Tuning a nanobody against a SUI1 domain-containing protein

The target is a SUI1 domain-containing protein from Pyramidobacter.

Target sequence: MGLSREPARLSAKEPSRADAEPARDHALETAPLRLFLERKGRSGKNVTRLAGLPSGERSSRLVKELKQNLGCGAAIEEEDVFFQGDQRARLSKLLKDLGARNVKIV

Starting nanobody: QVQLQESGGGLVQAGGSLRLSCVASGRGFLLARHVWFRQAPGKERKFVAAIYARKTEYAESVKGRFTISRDNAKNTVHLQMNSLKPEDTAVYYCHSSSSGDPGEYWGKGTQVTVSS

Backbone model:
């Protein structure tokens, strides 16, 4: 069911349609996020490992959004996410913008 | 590609309220800066309100009357406009941009007309 038959705009019973701030992402807020600079494989290419993301669909969406924002390749291996290049500073800022409070560059 | 679709415009008397919506399709919604602009006839396009993550910003002329918000599950940005004045009459445009994407994305606009 998509639309209400009587939209709230016509009823005094729904006084405000201003949305509250999006629900807190408590799992992300408390997650102990750690950013490691590593060299991958025999080629020695820099990668940034992000550890500590909560499991679940919200983290999968976050990874997709981070990858798109950074414009770099990324892969999830086990519970860690690997980003091409040294993305530590950029990831730290973006994760904090998304609500993370426990982000450390190791 | 990101596509933006505005809705909720219309004709309203001074003192009234309208709620604008902007549905974004495509990628990059959570980390984009979403902005409402407006353009009155014969005038340049002007900033109204912006939201990035959980931070909001307003033009002085609309503070206390307009509220920008977002629904991340529906990829939608809203502009609640209260205490409307005739000078709020304009086409309202939704805009989205992010630091990782060189493109800027604009909606087609929605007309808001406030009669005295």
């Amino acid at each position: 069911m998509g639309l209400s038959r009587e939209p709230a705009r016509l009823s005094a019973k729904e006084p405000s349609r201003a949305d509250a701030e999006p629900a807190r992402d408590h799992a992300l807020e408390t997650a102990p996020l750690r950013l490691f600079l590593e060299r991958k494989g025999r080629s020695g290419k820099n990668v940034t490992r992000l550890a500590g993301l909560p499991s679940g669909e919200r983290s999968s969406r976050l990874v997709k959004e981070l990858k798109q924002n950074l414009g770099c390749g990324a892969a999830i291996e086990e519970e860690d996410v690997f980003f091409q290049g040294d993305q530590r500073a950029r990831l730290s800022k973006l994760l904090k913008d998304l609500g993370a409070r426990n982000v450390k560059i190791v | 590609q990101v596509q933006l679709q505005e809705s909720g415009g219309g004709l309203v008397q001074a003192g009234g309220s309208l709620r604008l919506s902007c549905v974004a399709s495509g990628r990059g919604f959570l980390l984009a800066r979403h902005v409402w602009f407006r353009q009155a006839p014969g005038k340049e396009r002007k900033f109204v309100a912006a939201i990035y993550a959980r931070k909001t910003e307003y033009a002085e002329s609309v503070k206390g009357r307009f509220t920008i918000s977002r629904d991340n599950a529906k990829n939608t940005v809203h502009l609640q406009m209260n205490s409307l004045k005739p000078e709020d009459t304009a086409v309202y445009y939704c805009h989205s941009s992010s630091s990782g994407d060189p493109g800027e994305y604009w909606g087609k606009g929605t007309q808001v007309t406030v009669s005295s």

All structures and binding outcomes here come from computation, not from measurement.

The first variant, S99N in the binder's CDR3 loop, comes out ahead of the starting design in the prediction and becomes the running best. Serine and asparagine both only graze the target's N69, and the binder settles into a different position. Asparagine is a little longer and has more ways to hydrogen bond, but the contacts don't explain the gain.

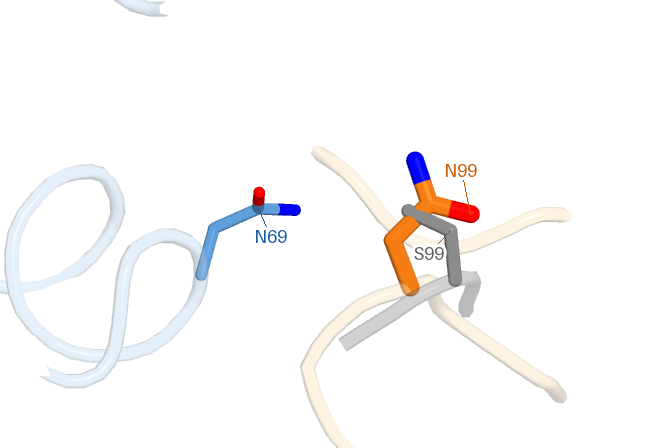
S99N beside the target's N69, with the old binder laid onto the new pose, the old side chain in gray, the new one in orange and the target in blue. Here and below, any dashes link polar atoms that lie close in one sampled model; the text follows the consensus of the predictions, so the two can differ.

R27Y+T56L comes out about level with the running best and is not kept. In CDR1, the binder's R27 brushes the target's Q68, whereas the tyrosine rests against the target's K64 and hydrogen bonds to it. In CDR2, the leucine loses the threonine's faint contact with the target's L10, S11 and K13, and the binder moves. A gain and a loss may cancel, or neither may matter much.

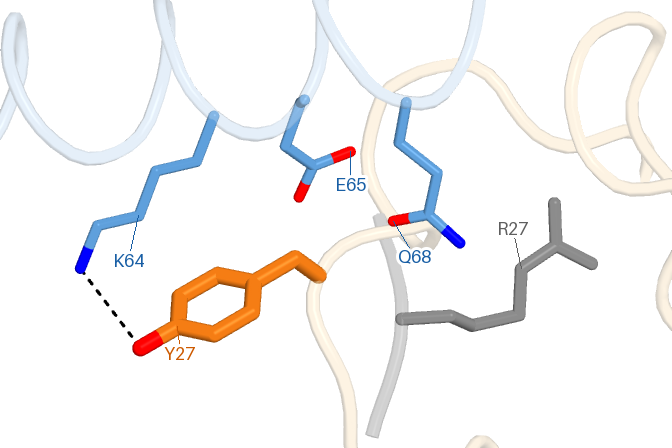
R27Y with the target's K64, E65 and Q68, the old binder laid onto the new pose.

With L30R+N99Y, the prediction falls far behind. The binder's L30, in CDR1, lies against the target's helical residues R61, E65 and L98, and its backbone hydrogen bonds to E65. The variant cannot be placed reliably, so its contacts are unknown. Arginine would bring a positive charge near the target's R61, and tyrosine adds bulk in CDR3, so either could be responsible.

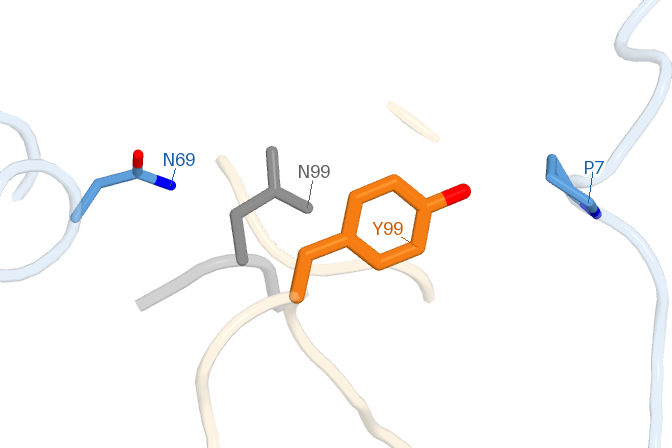
N99Y laid onto the earlier pose, with the target's P7 and N69.

L30V, tried alone, also lands far behind. Where the leucine meets the target's R61, E65 and L98, the valine version has no dependable modelled fit. Valine is still hydrophobic, but it is shorter and branches next to the backbone, which suggests that this spot needs leucine's reach and shape as well as its greasiness.

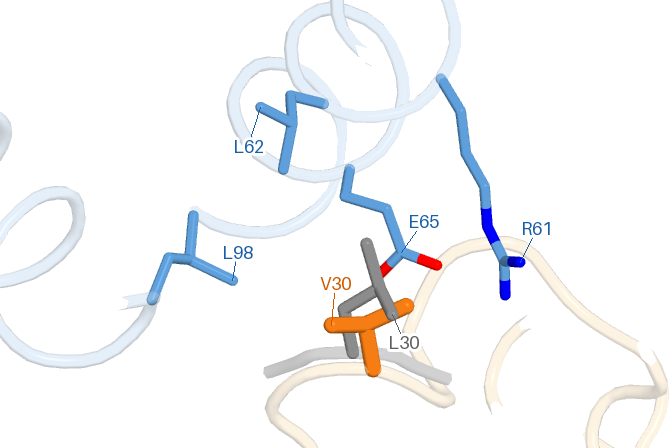
L30V laid onto the earlier pose, among the target's R61, L62, E65 and L98.

A53N, in CDR2, comes out far behind the running best. The alanine's methyl group sits against the target's D97, and with asparagine the binder's position becomes uncertain. A likely reading is that there is too little room here for a larger, polar side chain.

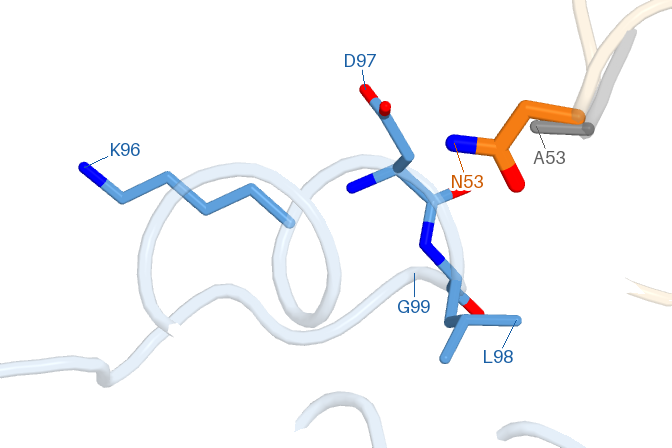
A53N laid onto the earlier pose, near the target's K96, D97, L98 and G99.

A32S+S98N moves ahead in the prediction, and both replacements join S99N in the running best. Binder position 32, in CDR1, makes no lasting contact as either alanine or serine. In CDR3, S98 has none either, but the longer asparagine just reaches the target's Q68 and N69. Meanwhile the binder's G28 loses a backbone hydrogen bond to Q68. The added reach may help, though neither replacement can be credited alone.

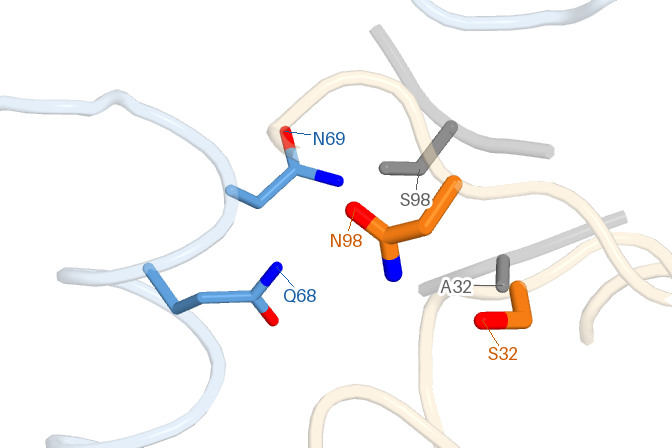
A32S+S98N with the target's Q68 and N69.

T56I leaves the prediction about where it was, so threonine stays. In the running best, the binder's T56 and the target's S11 share a hydrogen bond between their backbones. Isoleucine keeps no stable contact, and a salt bridge from the binder's R54 to the target's E29 also disappears. These links seem to contribute little.

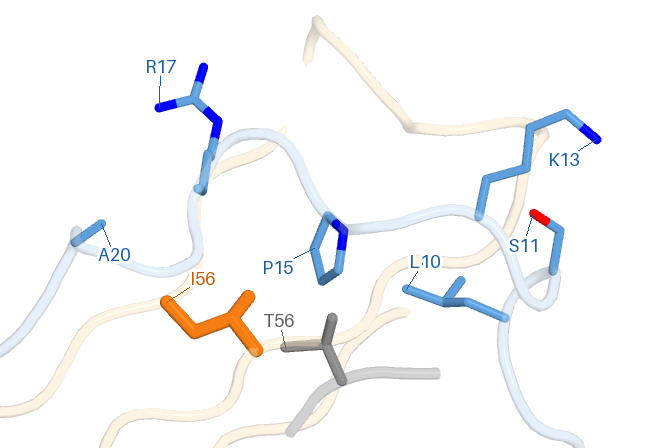
T56I with the target's L10, S11, K13, P15, R17 and A20.

L30D+L31A puts the design far behind. The two binder leucines cover a patch on the target's helices, with L30 against R61, E65 and L98, and L31 nestled among E65, L66, N69, L94 and L98. Without them, no trustworthy arrangement emerges. Aspartate would set a negative charge near the target's E65, and alanine would leave a largely hydrophobic space unfilled. Both are plausible costs.

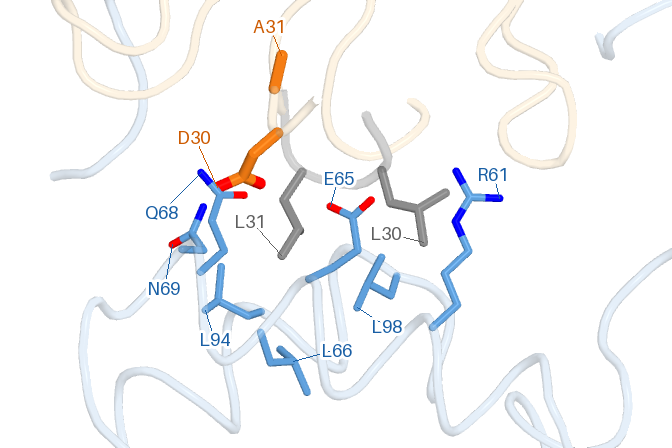
L30D+L31A laid onto the earlier pose, with the target's R61, E65, L66, Q68, N69, L94 and L98.

Y52Q+N99Y trails far behind in the prediction. The binder's Y52, in CDR2, leans on the target's D97 and hydrogen bonds to it, while the binder's N99 skims the target's N69. The variant's placement is too uncertain to read. Glutamine can hydrogen bond but lacks the ring's broad surface. Still, N99Y has now appeared in two poor variants, so the loss cannot be pinned on position 52.

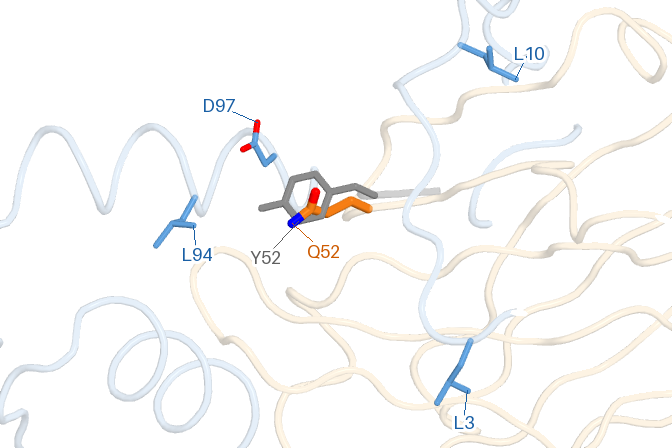
Y52Q with the target's L3, L10, L94 and D97.

The CDR2 pair Y52R+K55R comes out far behind as well. Beforehand, the tyrosine holds the target's D97 and the lysine lies along the target's L10. Afterwards, the binder has no convincing position. Arginine might look like a natural partner for aspartate, but the result hints that opposite charge is no substitute for the tyrosine's fit, although K55R may share the blame.

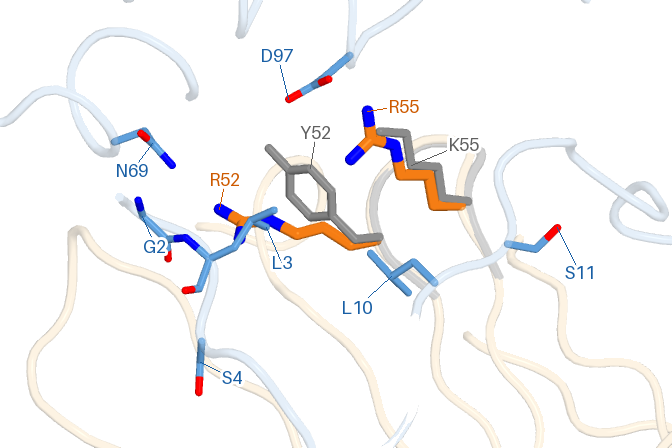
Y52R+K55R laid onto the earlier pose, with the target's G2, L3, S4, L10, S11, N69 and D97.

N99L drops far behind the running best. Leucine gives up the asparagine's light touch on the target's N69, and the binder shifts, losing both the salt bridge from its R54 to the target's E29 and the contact from its K55 to the target's L10. So faint an original contact hardly explains so large a drop. Perhaps a small polar residue here helps CDR3 hold its shape.

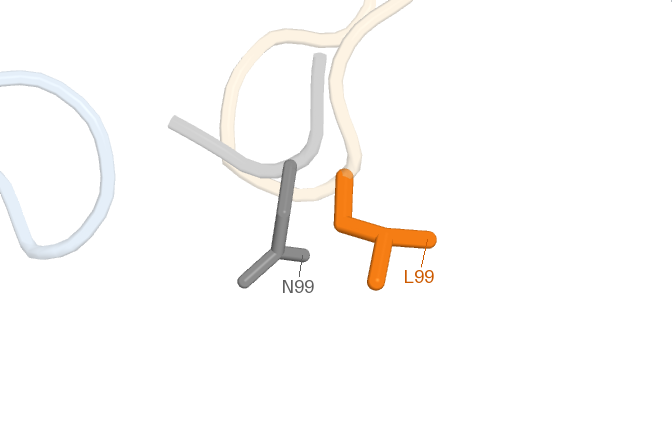
N99L, with the old binder laid onto the new pose and no target residue near enough to draw.

For K55H the prediction is roughly a tie, and the running best stands. Histidine does not keep the lysine's contact with the target's L10, and as the binder repositions, its E57 comes away from L10 too. Again, contacts with this target loop appear to be cheap to lose.

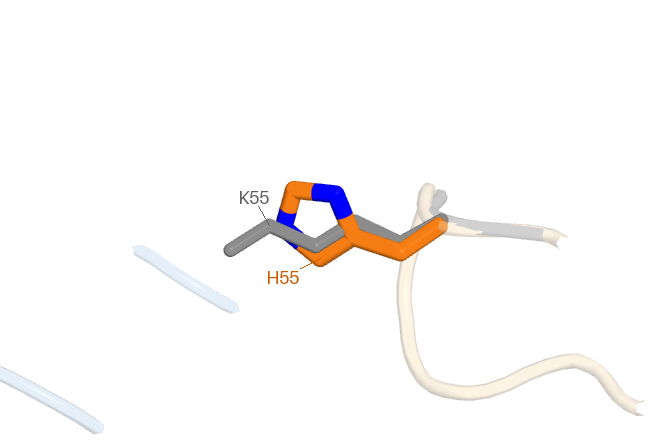
K55H, with the old binder laid onto the new pose and no target residue within drawing range.

G103D+E104T comes out ahead, and both replacements are carried into the running best. Neither CDR3 position has a persistent contact with the target, before or after. The binder shifts, however, and gains hydrogen bonds from its L31 backbone to the target's E65 and from its N98 to the target's Q68. Its R54 parts from the target's E29, and its K55 from the target's L10. The benefit looks indirect: replacing a flexible glycine and moving a negative charge along by one position may reshape the loop and seat the binder better on the helices.

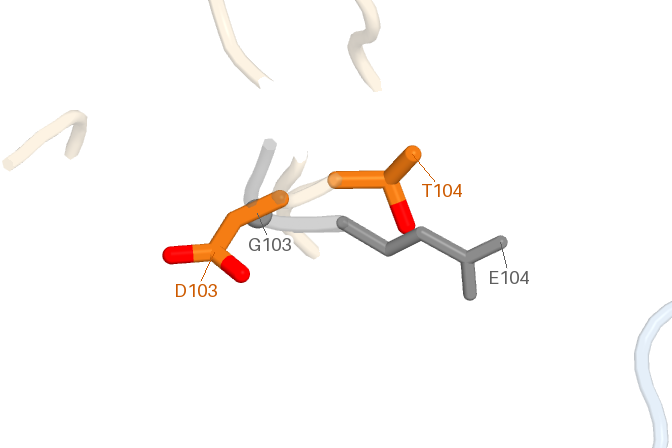
G103D+E104T, with no target residue close enough to draw.

F29Y, in CDR1, sends the prediction far behind. Both residues hydrogen bond to the target's E65 through the backbone, but with tyrosine the binder moves and its N98 loses the hydrogen bond to the target's Q68. The only chemical difference is a hydroxyl group. One possibility is that the phenylalanine supports CDR1 from within, where a polar tip is hard to accommodate.

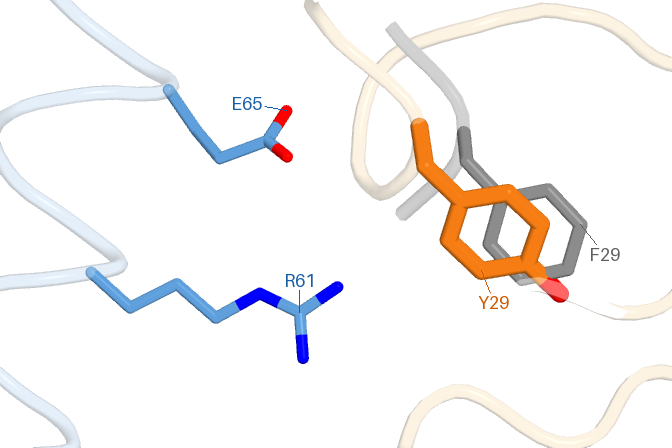
F29Y with the target's R61 and E65.

L31S finishes far behind the running best. The leucine fills the space among the target's E65, L66, N69, L94 and L98, and its backbone now bonds to E65, while the serine variant yields no reliable complex. Because this replacement comes alone, it points directly to the importance of the binder's L31. A small polar side chain presumably cannot cover the target's leucines.

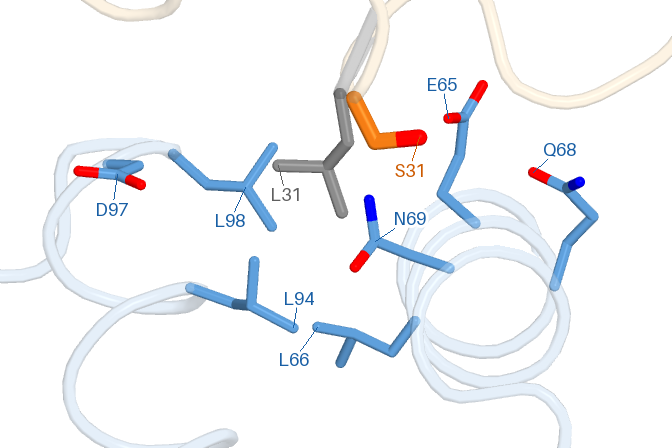
L31S laid onto the earlier pose, with the target's E65, L66, Q68, N69, L94, D97 and L98.

With Y52D+R54K, the design comes out far behind. In the running best, the binder's Y52 bonds to the target's D97, and its R54 forms a salt bridge with the target's E21 while sitting near the target's like-charged R101. Where the variant would sit is unclear. Lysine preserves the positive charge, whereas aspartate removes the ring and would face another acid, making Y52D the likelier, though unproven, cause.

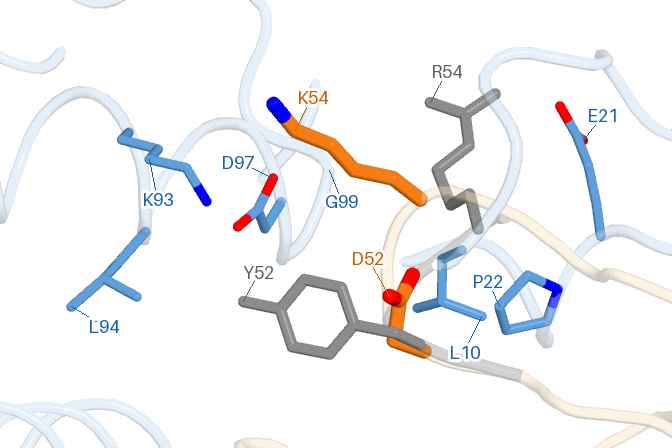
Y52D+R54K laid onto the earlier pose, with the target's L10, E21, P22, K93, L94, D97 and G99.

R54E+N99S comes out behind in the prediction, though less drastically. Glutamate removes the like-charge pairing with the target's R101, but it forfeits the salt bridge to the target's E21 and only brushes P15. The restored serine hydrogen bonds to the target's N69. As the binder shifts, its G28 backbone bonds to the target's Q68 and its R33 meets the target's P7, while its N98 loses the bond to Q68. The new contacts apparently do not make up for what is lost, and the two replacements' effects cannot be separated.

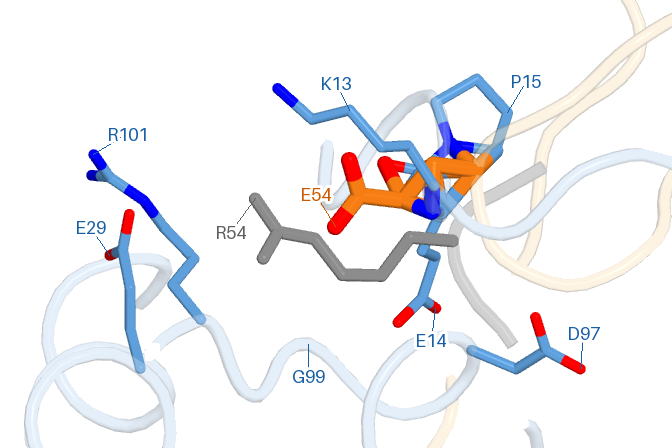
R54E with the target's K13, E14, P15, E29, D97, G99 and R101.

The overall best design carries A32S+S98N+S99N+G103D+E104T. It comes out far ahead of the start in the prediction, and its interface is modelled with confidence.

Final nanobody: QVQLQESGGGLVQAGGSLRLSCVASGRGFLLSRHVWFRQAPGKERKFVAAIYARKTEYAESVKGRFTISRDNAKNTVHLQMNSLKPEDTAVYYCHSSNNGDPDTYWGKGTQVTVSS

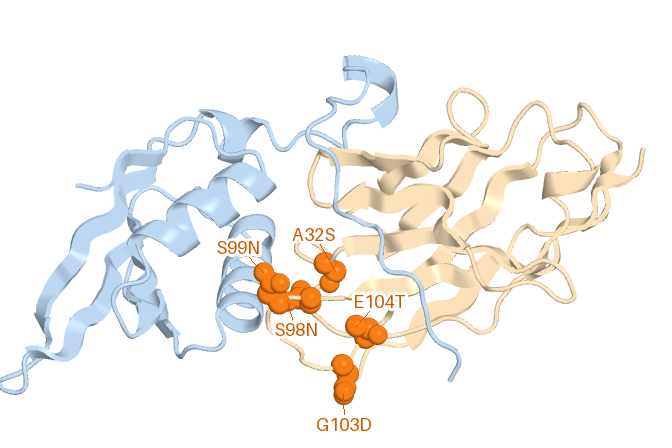
The whole final complex, with the target in pale blue, the binder in pale orange and the side chains that differ from the start as orange spheres.

Against this target, the predictions favor a hydrophobic CDR1 anchor on the helices. Leucines at binder positions 30 and 31 cover the target's R61, E65, L66, N69, L94 and L98, while the backbone of binder residues 29 to 31 hydrogen bonds to E65. Position 29 does better as phenylalanine than as tyrosine. In CDR2, the favored arrangement is a tyrosine at 52 and a small alanine at 53 against the target's D97, although Y52 is only ever replaced alongside another residue.

Polar contacts surround this core. The predictions favor asparagines at binder positions 98 and 99, with N98 hydrogen bonding to the target's Q68 and N69, and they favor the D103 and T104 pair away from the interface. The binder's R54 pairs with the target's E21. Its framework residues N72 and N75 bond to the target's R61, and its R33 and E57 meet the target loop around L10, but these four are untested. Positions 27, 55 and 56 appear more tolerant of change.

The changes to avoid, as far as the predictions go, are shortening either anchor leucine or making it polar, enlarging position 53, trading away the ring at 52, and placing a large hydrophobic side chain at 99. Near the anchor, even replacements as mild as L30V and F29Y carry a large predicted cost.